How does a small binder hold a surface that is greasy, polar and charged all at once? That is the problem posed by the NUMOD4 domain-containing protein from Saprospirales, the target here. Its site mixes aromatic side chains (Trp10, Tyr33, Tyr106, Trp182, Tyr184) with acids (Asp32, Glu87, Asp181) and lysines (Lys85, Lys110, Lys139, Lys175), and much of it lies on loops, where backbone groups can also be open to hydrogen bonding. A good partner has to bury the rings without leaving charges unanswered.

The binder is a nanobody, which meets its target mainly through three loops, CDR1, CDR2 and CDR3. Everything below, structures and outcomes alike, comes from computation; none of these proteins has been made or tested.

Target sequence: METNTTKSFWNECWAKVTTRVPTKQKDYYFSDYGRVKSIDKVTEKEQFLKGSKTIQGFMLLNLRLEGDSTQGSYIHKLVAEEFCKKENDAQKFVVHIDQDNLNNHYQNLKWMTQREMTDFQIKNGVYDPKNRKPSPLNKMNPTRVLSLKKRLKEGKTKKQILAKNFKITMAQLRKIEKGIDWGYITLEDDDNKNSSS
Starting nanobody, the first baseline: DVQLQESGGGSVQAGGSLTLSCTASGLEVYRLEMGWYRQAPGKERELIATIFANGIAKYKDSVQGRFIITRDNTGDNTKSTVTLQMNRLKPEDTAVYYCNTFDYLEGKNTWGQGTRVTVSS

Predicted complex (target, then binder):
Amino acid sequence: METNTTKSFWNECWAKVTTRVPTKQKDYYFSDYGRVKSIDKVTEKEQFLKGSKTIQGFMLLNLRLEGDSTQGSYIHKLVAEEFCKKENDAQKFVVHIDQDNLNNHYQNLKWMTQREMTDFQIKNGVYDPKNRKPSPLNKMNPTRVLSLKKRLKEGKTKKQILAKNFKITMAQLRKIEKGIDWGYITLEDDDNKNSSS
Amino acid sequence: DVQLQESGGGSVQAGGSLTLSCTASGLEVYRLEMGWYRQAPGKERELIATIFANGIAKYKDSVQGRFIITRDNTGDNTKSTVTLQMNRLKPEDTAVYYCNTFDYLEGKNTWGQGTRVTVSS
Repeated sequence: METNTTKSFWNECWAKVTTRVPTKQKDYYFSDYGRVKSIDKVTEKEQFLKGSKTIQGFMLLNLRLEGDSTQGSYIHKLVAEEFCKKENDAQKFVVHIDQDNLNNHYQNLKWMTQREMTDFQIKNGVYDPKNRKPSPLNKMNPTRVLSLKKRLKEGKTKKQILAKNFKITMAQLRKIEKGIDWGYITLEDDDNKNSSS
Repeated sequence: DVQLQESGGGSVQAGGSLTLSCTASGLEVYRLEMGWYRQAPGKERELIATIFANGIAKYKDSVQGRFIITRDNTGDNTKSTVTLQMNRLKPEDTAVYYCNTFDYLEGKNTWGQGTRVTVSS
């Protein structure tokens, strides 16, 4: 999942990246949704960042430090360290539950022991691409919710077809439409009443 | 499956305080986002406070500074208790309050049965 450029979702929580020495020009932040951004220390200009994909398929955030050095931080580790609780201290590895290394939402991340991780990989067929289990079918995220709400407002496509295209049930679609689920993901055209924040 | 049990609520005069409690039970509930919604008569249900597994809380502007959400789940990873302390209550806070958990991977909310709060002038 690519990070979208929406400023902030109402229930999105941000934390500052800790560095060994101060950063050079910007402060860096990560969220429980797995998004990353920088804020310029002088101008206070906010910029959402995509990060870099490693060979193993993880997302890496590169930070510029004083002294012209850099610090690379795995986004999934940042998120898990801040937003995910370990069950015990032996759990030292962070695993993507849906097996999508780009999905760094904290509920998709779990601390595991080596044994738990190995058991998870065997159960889900990770080392056989032809038999790899697909990610959970319900892949709603803020960007897809915005797209769905936009399509619902336009009224040009039957709701049953939209539910099929977004791989959700009609019950799920109606909850999103009524704001029961994902209620703070709003269309800009309709958010004048909510724009004060 | 997550099971929610709410308690608290009732009637109070404006300026008073009430505390709501919600215990979530289930496998790995400590990882879930929990929160409180409310529904005033004739209005849509609105999210008013959210608390994350690590204890960080967020509030709607209308309750910021008056309501305090806390999460207490020391020990058992299969239970999580969230408390909503409501201070300086106003008549417009009159509503049914619902405890909620949200599972992002399944896209699923679980709701409590609702707890009535009435604030009289």

Residues are numbered sequentially along each chain, not by an antibody scheme. For this starting nanobody the model settles on no trustworthy placement against the target, so its contacts cannot be read.

Tyr104 sits in CDR3. What happens with the mutation Tyr104 to Phe, which removes a hydroxyl but keeps the ring? The predicted effect is neutral: the candidate scores about level with the baseline, which stays as it is. Neither version has a reliable placement, so no contact can explain the tie. Since the two side chains share an aromatic ring, the hydroxyl probably matters little here.

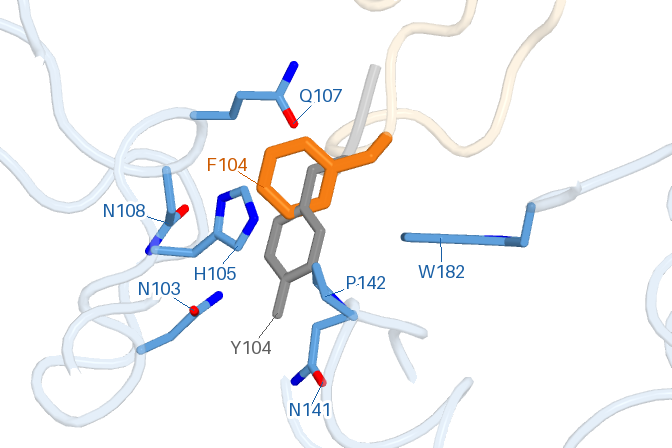
Close-up of Tyr104 to Phe, with the old side chain in gray, the new one in orange and target residues, including His105, Gln107 and Trp182, in blue. These views use one predicted model apiece and draw its polar contacts as dashes; some don't hold up in repeat predictions, and the text doesn't count them.

Also in CDR3, Phe102 is a large aromatic residue. Does the mutation Phe102 to Leu, which gives up the ring but stays nonpolar, change the outcome? Hardly: the modelled interface neither improves nor deteriorates to any meaningful degree, and Phe102 remains in the baseline. Contacts are again unreadable on both sides of the change. The shared nonpolar character may be what keeps the two level.

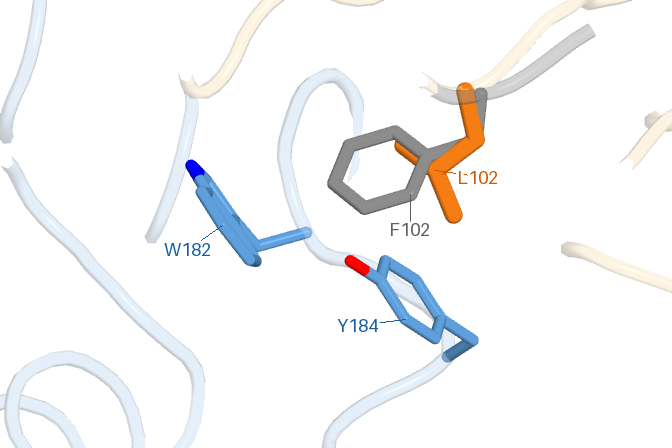
Close-up of Phe102 to Leu, with target residues Trp182 and Tyr184.

Gly107, further along CDR3, has no side chain at all. What does the mutation Gly107 to Val do? It is predicted to destabilize the complex, so the glycine is kept. With no dependable placement before or after, the structure does not show why. One plausible reason is size: valine puts bulk where there was none.

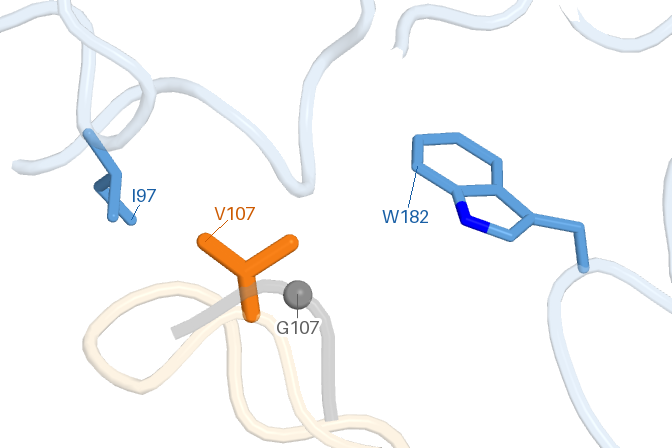
Close-up of Gly107 to Val, the old binder laid onto the new pose, with target residues Ile97 and Trp182.

Turn to CDR1 and Tyr30. How does the mutation Tyr30 to Glu, an aromatic ring exchanged for a negative charge, fare? This candidate scores below the baseline, which carries on unchanged. The contacts are undefined in both, so the cause is open, though losing the ring and adding a charge are both large chemical changes.

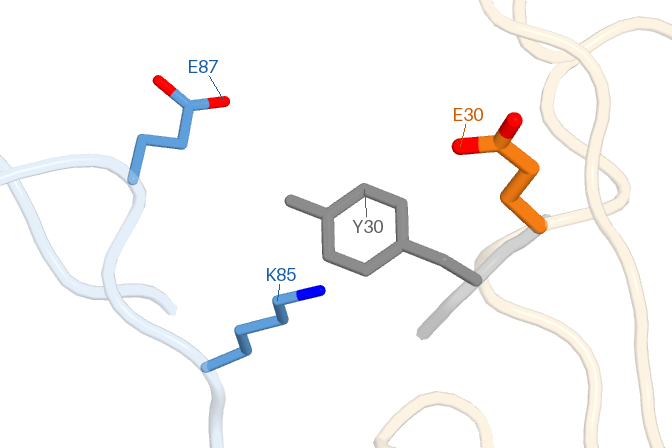
Close-up of Tyr30 to Glu, with target residues Lys85 and Glu87.

Back in CDR3, Leu105 can be trimmed slightly. Is the mutation Leu105 to Val felt? Not noticeably; predicted binding is about the same, and leucine stays. The leucine's contacts cannot be read in this baseline, but the valine can be placed: it rests against the target's Ile97, while its backbone hydrogen-bonds to Lys139. Valine is smaller but equally nonpolar, which probably suits a neighbor like isoleucine well enough.

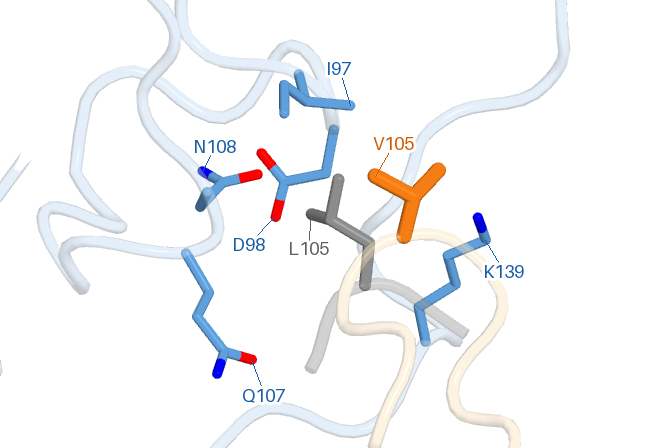
Close-up of Leu105 to Val, with target residues including Ile97, Gln107 and Lys139.

Glu28 is an acid in CDR1. Can the mutation Glu28 to Asp, which keeps the charge on a shorter side chain, hold its own? The predicted effect is negative, and Glu28 stays in the baseline. Neither model places the residue reliably. Because the charge is the same, the shorter reach is the likelier culprit.

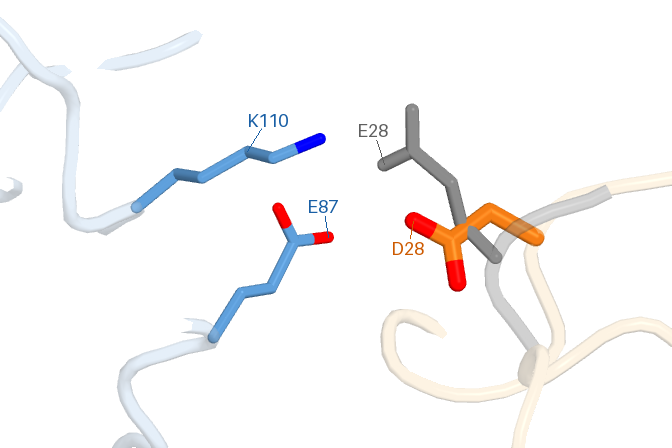
Close-up of Glu28 to Asp, with target residues Glu87 and Lys110.

Near the end of CDR3 lies Asn109. What comes of the mutation Asn109 to Gln, the same amide on a longer side chain? The modelled interface improves, and this candidate becomes the new baseline. Asparagine's contacts could not be read, whereas Gln109 lies against the target's Tyr184. The extra length probably helps the side chain reach that ring.

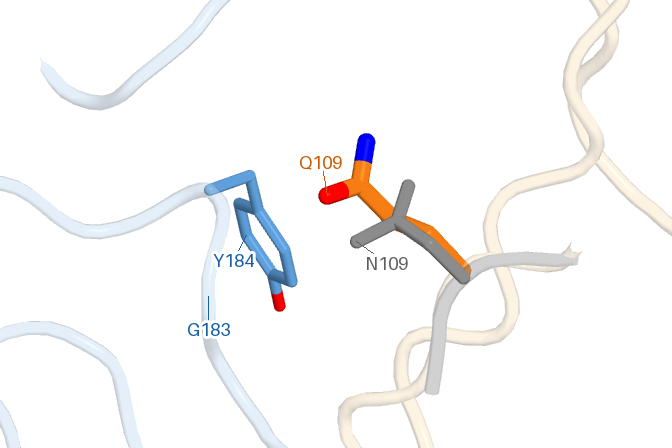
Close-up of Asn109 to Gln, the old binder laid onto the new pose, with target residues Gly183 and Tyr184.

With Gln109 in place, the baseline's contacts can be followed. In CDR2, Ile56 presses on the target's Cys13. What does the mutation Ile56 to Pro do? It is predicted to destabilize the complex strongly, and isoleucine stays. The contact with Cys13 can no longer be relied on, as the candidate has no clear placement. Proline is nonpolar too, so its smaller, rigid ring is a likelier cause than any change in polarity.

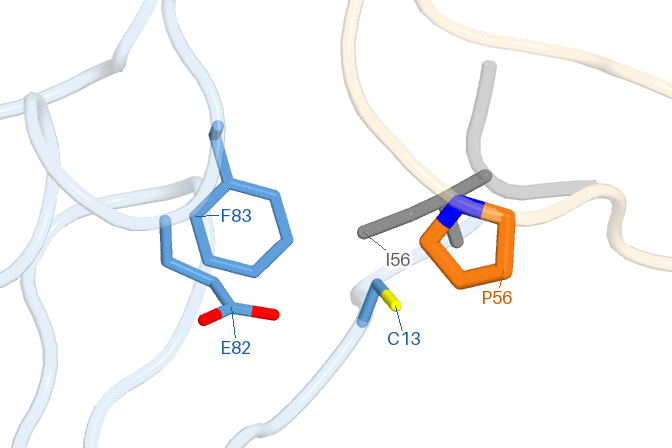
Close-up of Ile56 to Pro, the variant laid onto the earlier design's pose, with target residues Cys13, Glu82 and Phe83.

Lys58, also in CDR2, uses its side chain to hydrogen-bond to the backbone of the target's Glu12. Does that survive the mutation Lys58 to Asn? It does not, and predicted binding weakens greatly; the baseline keeps its lysine. Asparagine can hydrogen-bond as well, but it is shorter and uncharged, so it probably cannot replace lysine's reach. The candidate's own contacts are unresolved.

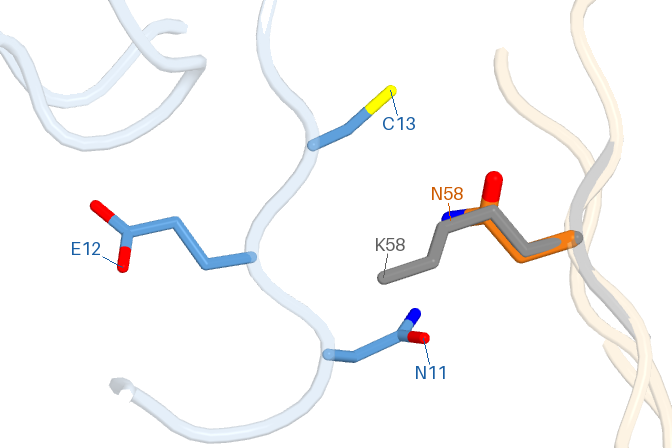
Close-up of Lys58 to Asn, the variant laid onto the earlier design's pose, with target residues Asn11, Glu12 and Cys13.

Leu105 can now be seen against Ile97, Gln107 and Asn108 of the target. Is there room for the mutation Leu105 to Trp? Apparently not: the candidate scores far below the baseline, and leucine is retained. Its placement becomes too uncertain to list contacts. Tryptophan is nonpolar in large part but much bulkier, so size is the probable problem, in keeping with the even result for the smaller valine.

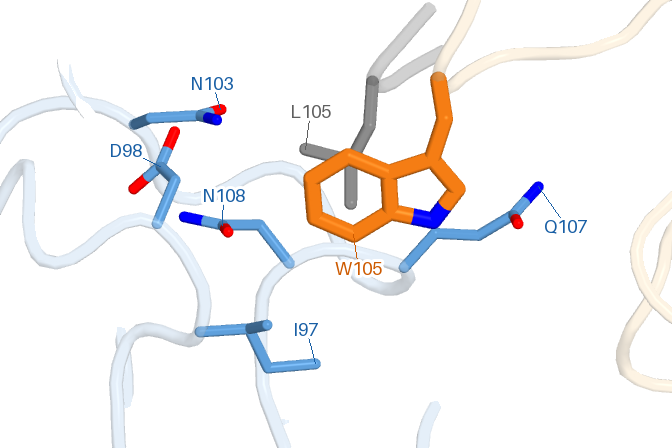
Close-up of Leu105 to Trp, with target residues including Ile97, Gln107 and Asn108.

Tyr104 is now visible too, nestled among Tyr33, His105, Gln107, Pro142 and Trp182 of the target, with its backbone hydrogen-bonded to Gln107. What if the ring is replaced by a charge, in the mutation Tyr104 to Arg? The modelled interface deteriorates sharply, and the tyrosine stays. None of those contacts can be traced in the candidate. Phenylalanine came out even here and arginine does not, which suggests that the aromatic ring is what counts.

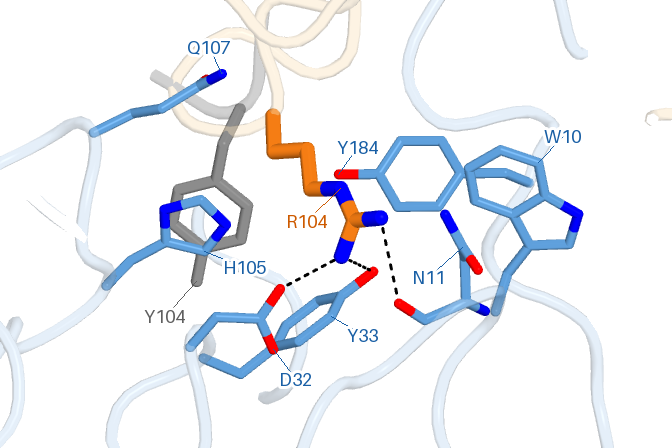
Close-up of Tyr104 to Arg, with target residues including Tyr33, His105 and Gln107.

Lys108 of CDR3 has mixed company: it lies along the target's Asp181 but also close to Lys175, a like charge. Does the mutation Lys108 to Pro bring relief? On balance it is predicted to weaken binding, so lysine remains. No contacts can be assigned to the proline. Losing a positive charge beside Asp181 probably costs more than easing the repulsion from Lys175 gains.

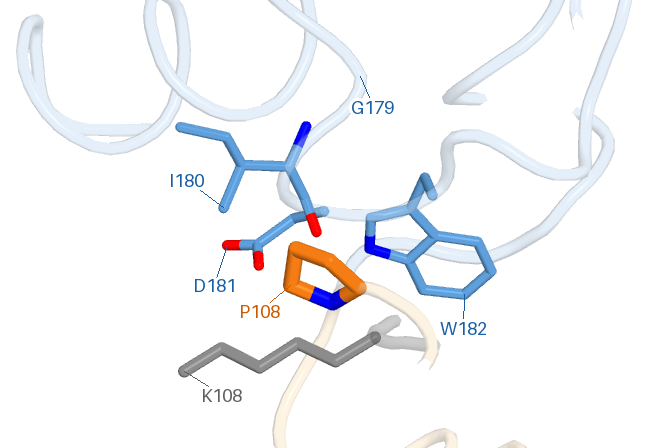
Close-up of Lys108 to Pro, the variant laid onto the earlier design's pose, with target residues including Asp181 and Trp182.

Phe52, in CDR2, rests on the target's Cys13. What does the mutation Phe52 to Lys do to this spot? It is predicted to stabilize the complex by a large margin, and the candidate becomes the baseline. Lys52 still touches Cys13, and adds a salt bridge with Asp32, a side-chain hydrogen bond to the backbone of Asn11 and packing on Asp32 and Tyr106. Answering the acid's charge is the likely gain. Contacts shift elsewhere as well: Thr50 now meets Tyr184, Lys60 meets Trp10, and Gln109 hydrogen-bonds to the backbone of Gly179, while Lys58 loses its bond to Glu12 and Leu105 its contact with Gln107.

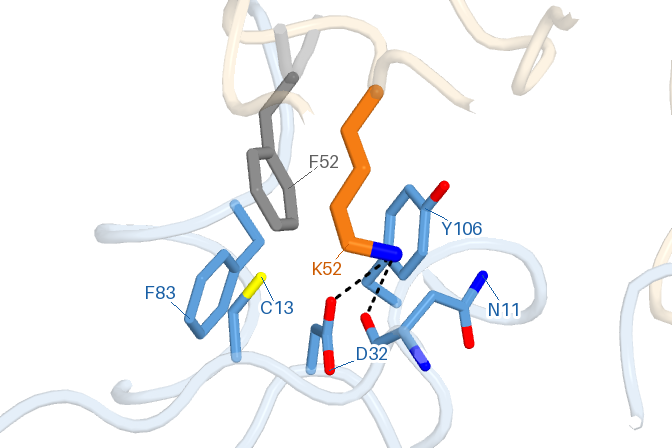
Close-up of Phe52 to Lys, with target residues including Asn11, Cys13, Asp32 and Tyr106.

Met34 of CDR1 only grazes Tyr184. Would the mutation Met34 to Phe, a ring offered to a ring, do more? The predicted effect is negative, and methionine stays. Phe34 makes no lasting contact with the target, and its neighbors suffer: Glu33 and Tyr37 no longer pack on Tyr184, and Gly35 loses its backbone hydrogen bond there. Lys58 regains its bond to the backbone of Glu12, evidently without making up the difference. The stiffer, bulkier ring may be disturbing the residues around it.

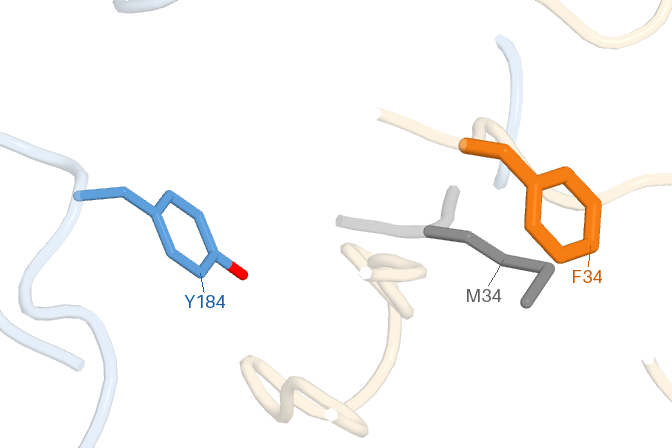
Close-up of Met34 to Phe, with target residue Tyr184.

Leu32, also in CDR1, has only a light touch on Gln107. Is it free to change, as in the mutation Leu32 to Asp? Not according to the model, where the candidate scores below the baseline and leucine is kept. Asp32 of the binder touches Gln107 just as lightly, so the direct contact explains nothing. Next door, however, the binder's Arg31 gains packing on Gln107 but loses its side-chain hydrogen bond to the backbone of Leu109, which may account for the drop.

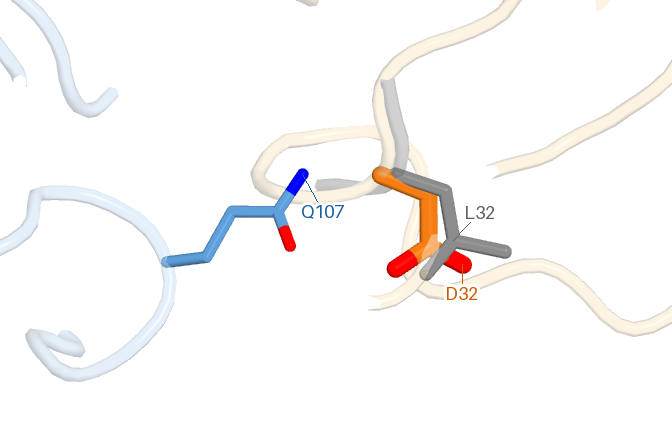
Close-up of Leu32 to Asp, with target residue Gln107.

Which design stands at the end? The best is the starting nanobody with two mutations, Asn109 to Gln and Phe52 to Lys. It is predicted to bind far better than the start, through an interface modelled with moderate confidence.

Final design: DVQLQESGGGSVQAGGSLTLSCTASGLEVYRLEMGWYRQAPGKERELIATIKANGIAKYKDSVQGRFIITRDNTGDNTKSTVTLQMNRLKPEDTAVYYCNTFDYLEGKQTWGQGTRVTVSS

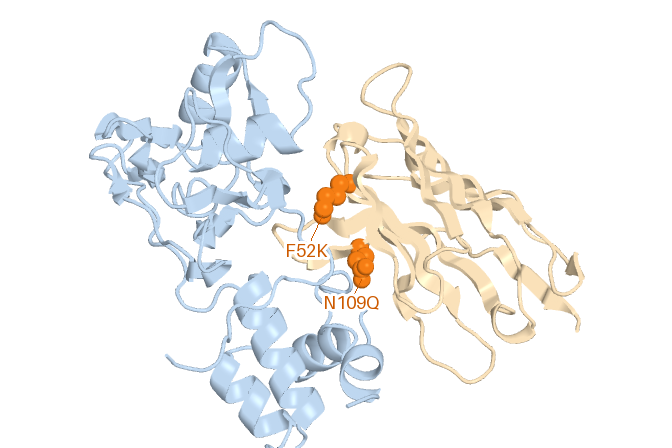
The whole final complex, target in pale blue and binder in pale orange, with the side chains that differ from the start shown as orange spheres.

So what does this target seem to want from a binder? The predictions favor a lysine at position 52, where it pairs with the target's Asp32, and a nonpolar, unconstrained residue at 56, where isoleucine packs on Cys13 and Phe83. At 58 they favor lysine over asparagine, though its bond to Glu12 is absent from the final model, so its role there is less certain. In CDR3 they favor an aromatic ring at 104, with or without the hydroxyl; a nonpolar residue at 102, facing Trp182 and Tyr184; a modest nonpolar one at 105; glycine at 107; lysine at 108, which forms a salt bridge with Asp181; and glutamine at 109, which reaches the backbone of Gly179 and Ile180. In CDR1, Glu28 pairs with Lys110 and Tyr30 lies against Lys85 and Glu87, and both did better than their replacements.

What to avoid follows from the same comparisons: proline at 56 or 108, tryptophan at 105, a charge in place of the ring at 104, and an acid at 30, close to Glu87. Residues 32 and 34 touch the target only lightly, yet changing them is still predicted to cost binding, so a weak contact is no guarantee of freedom. Several of these comparisons were made before the contacts could be read, and all of them await experiment.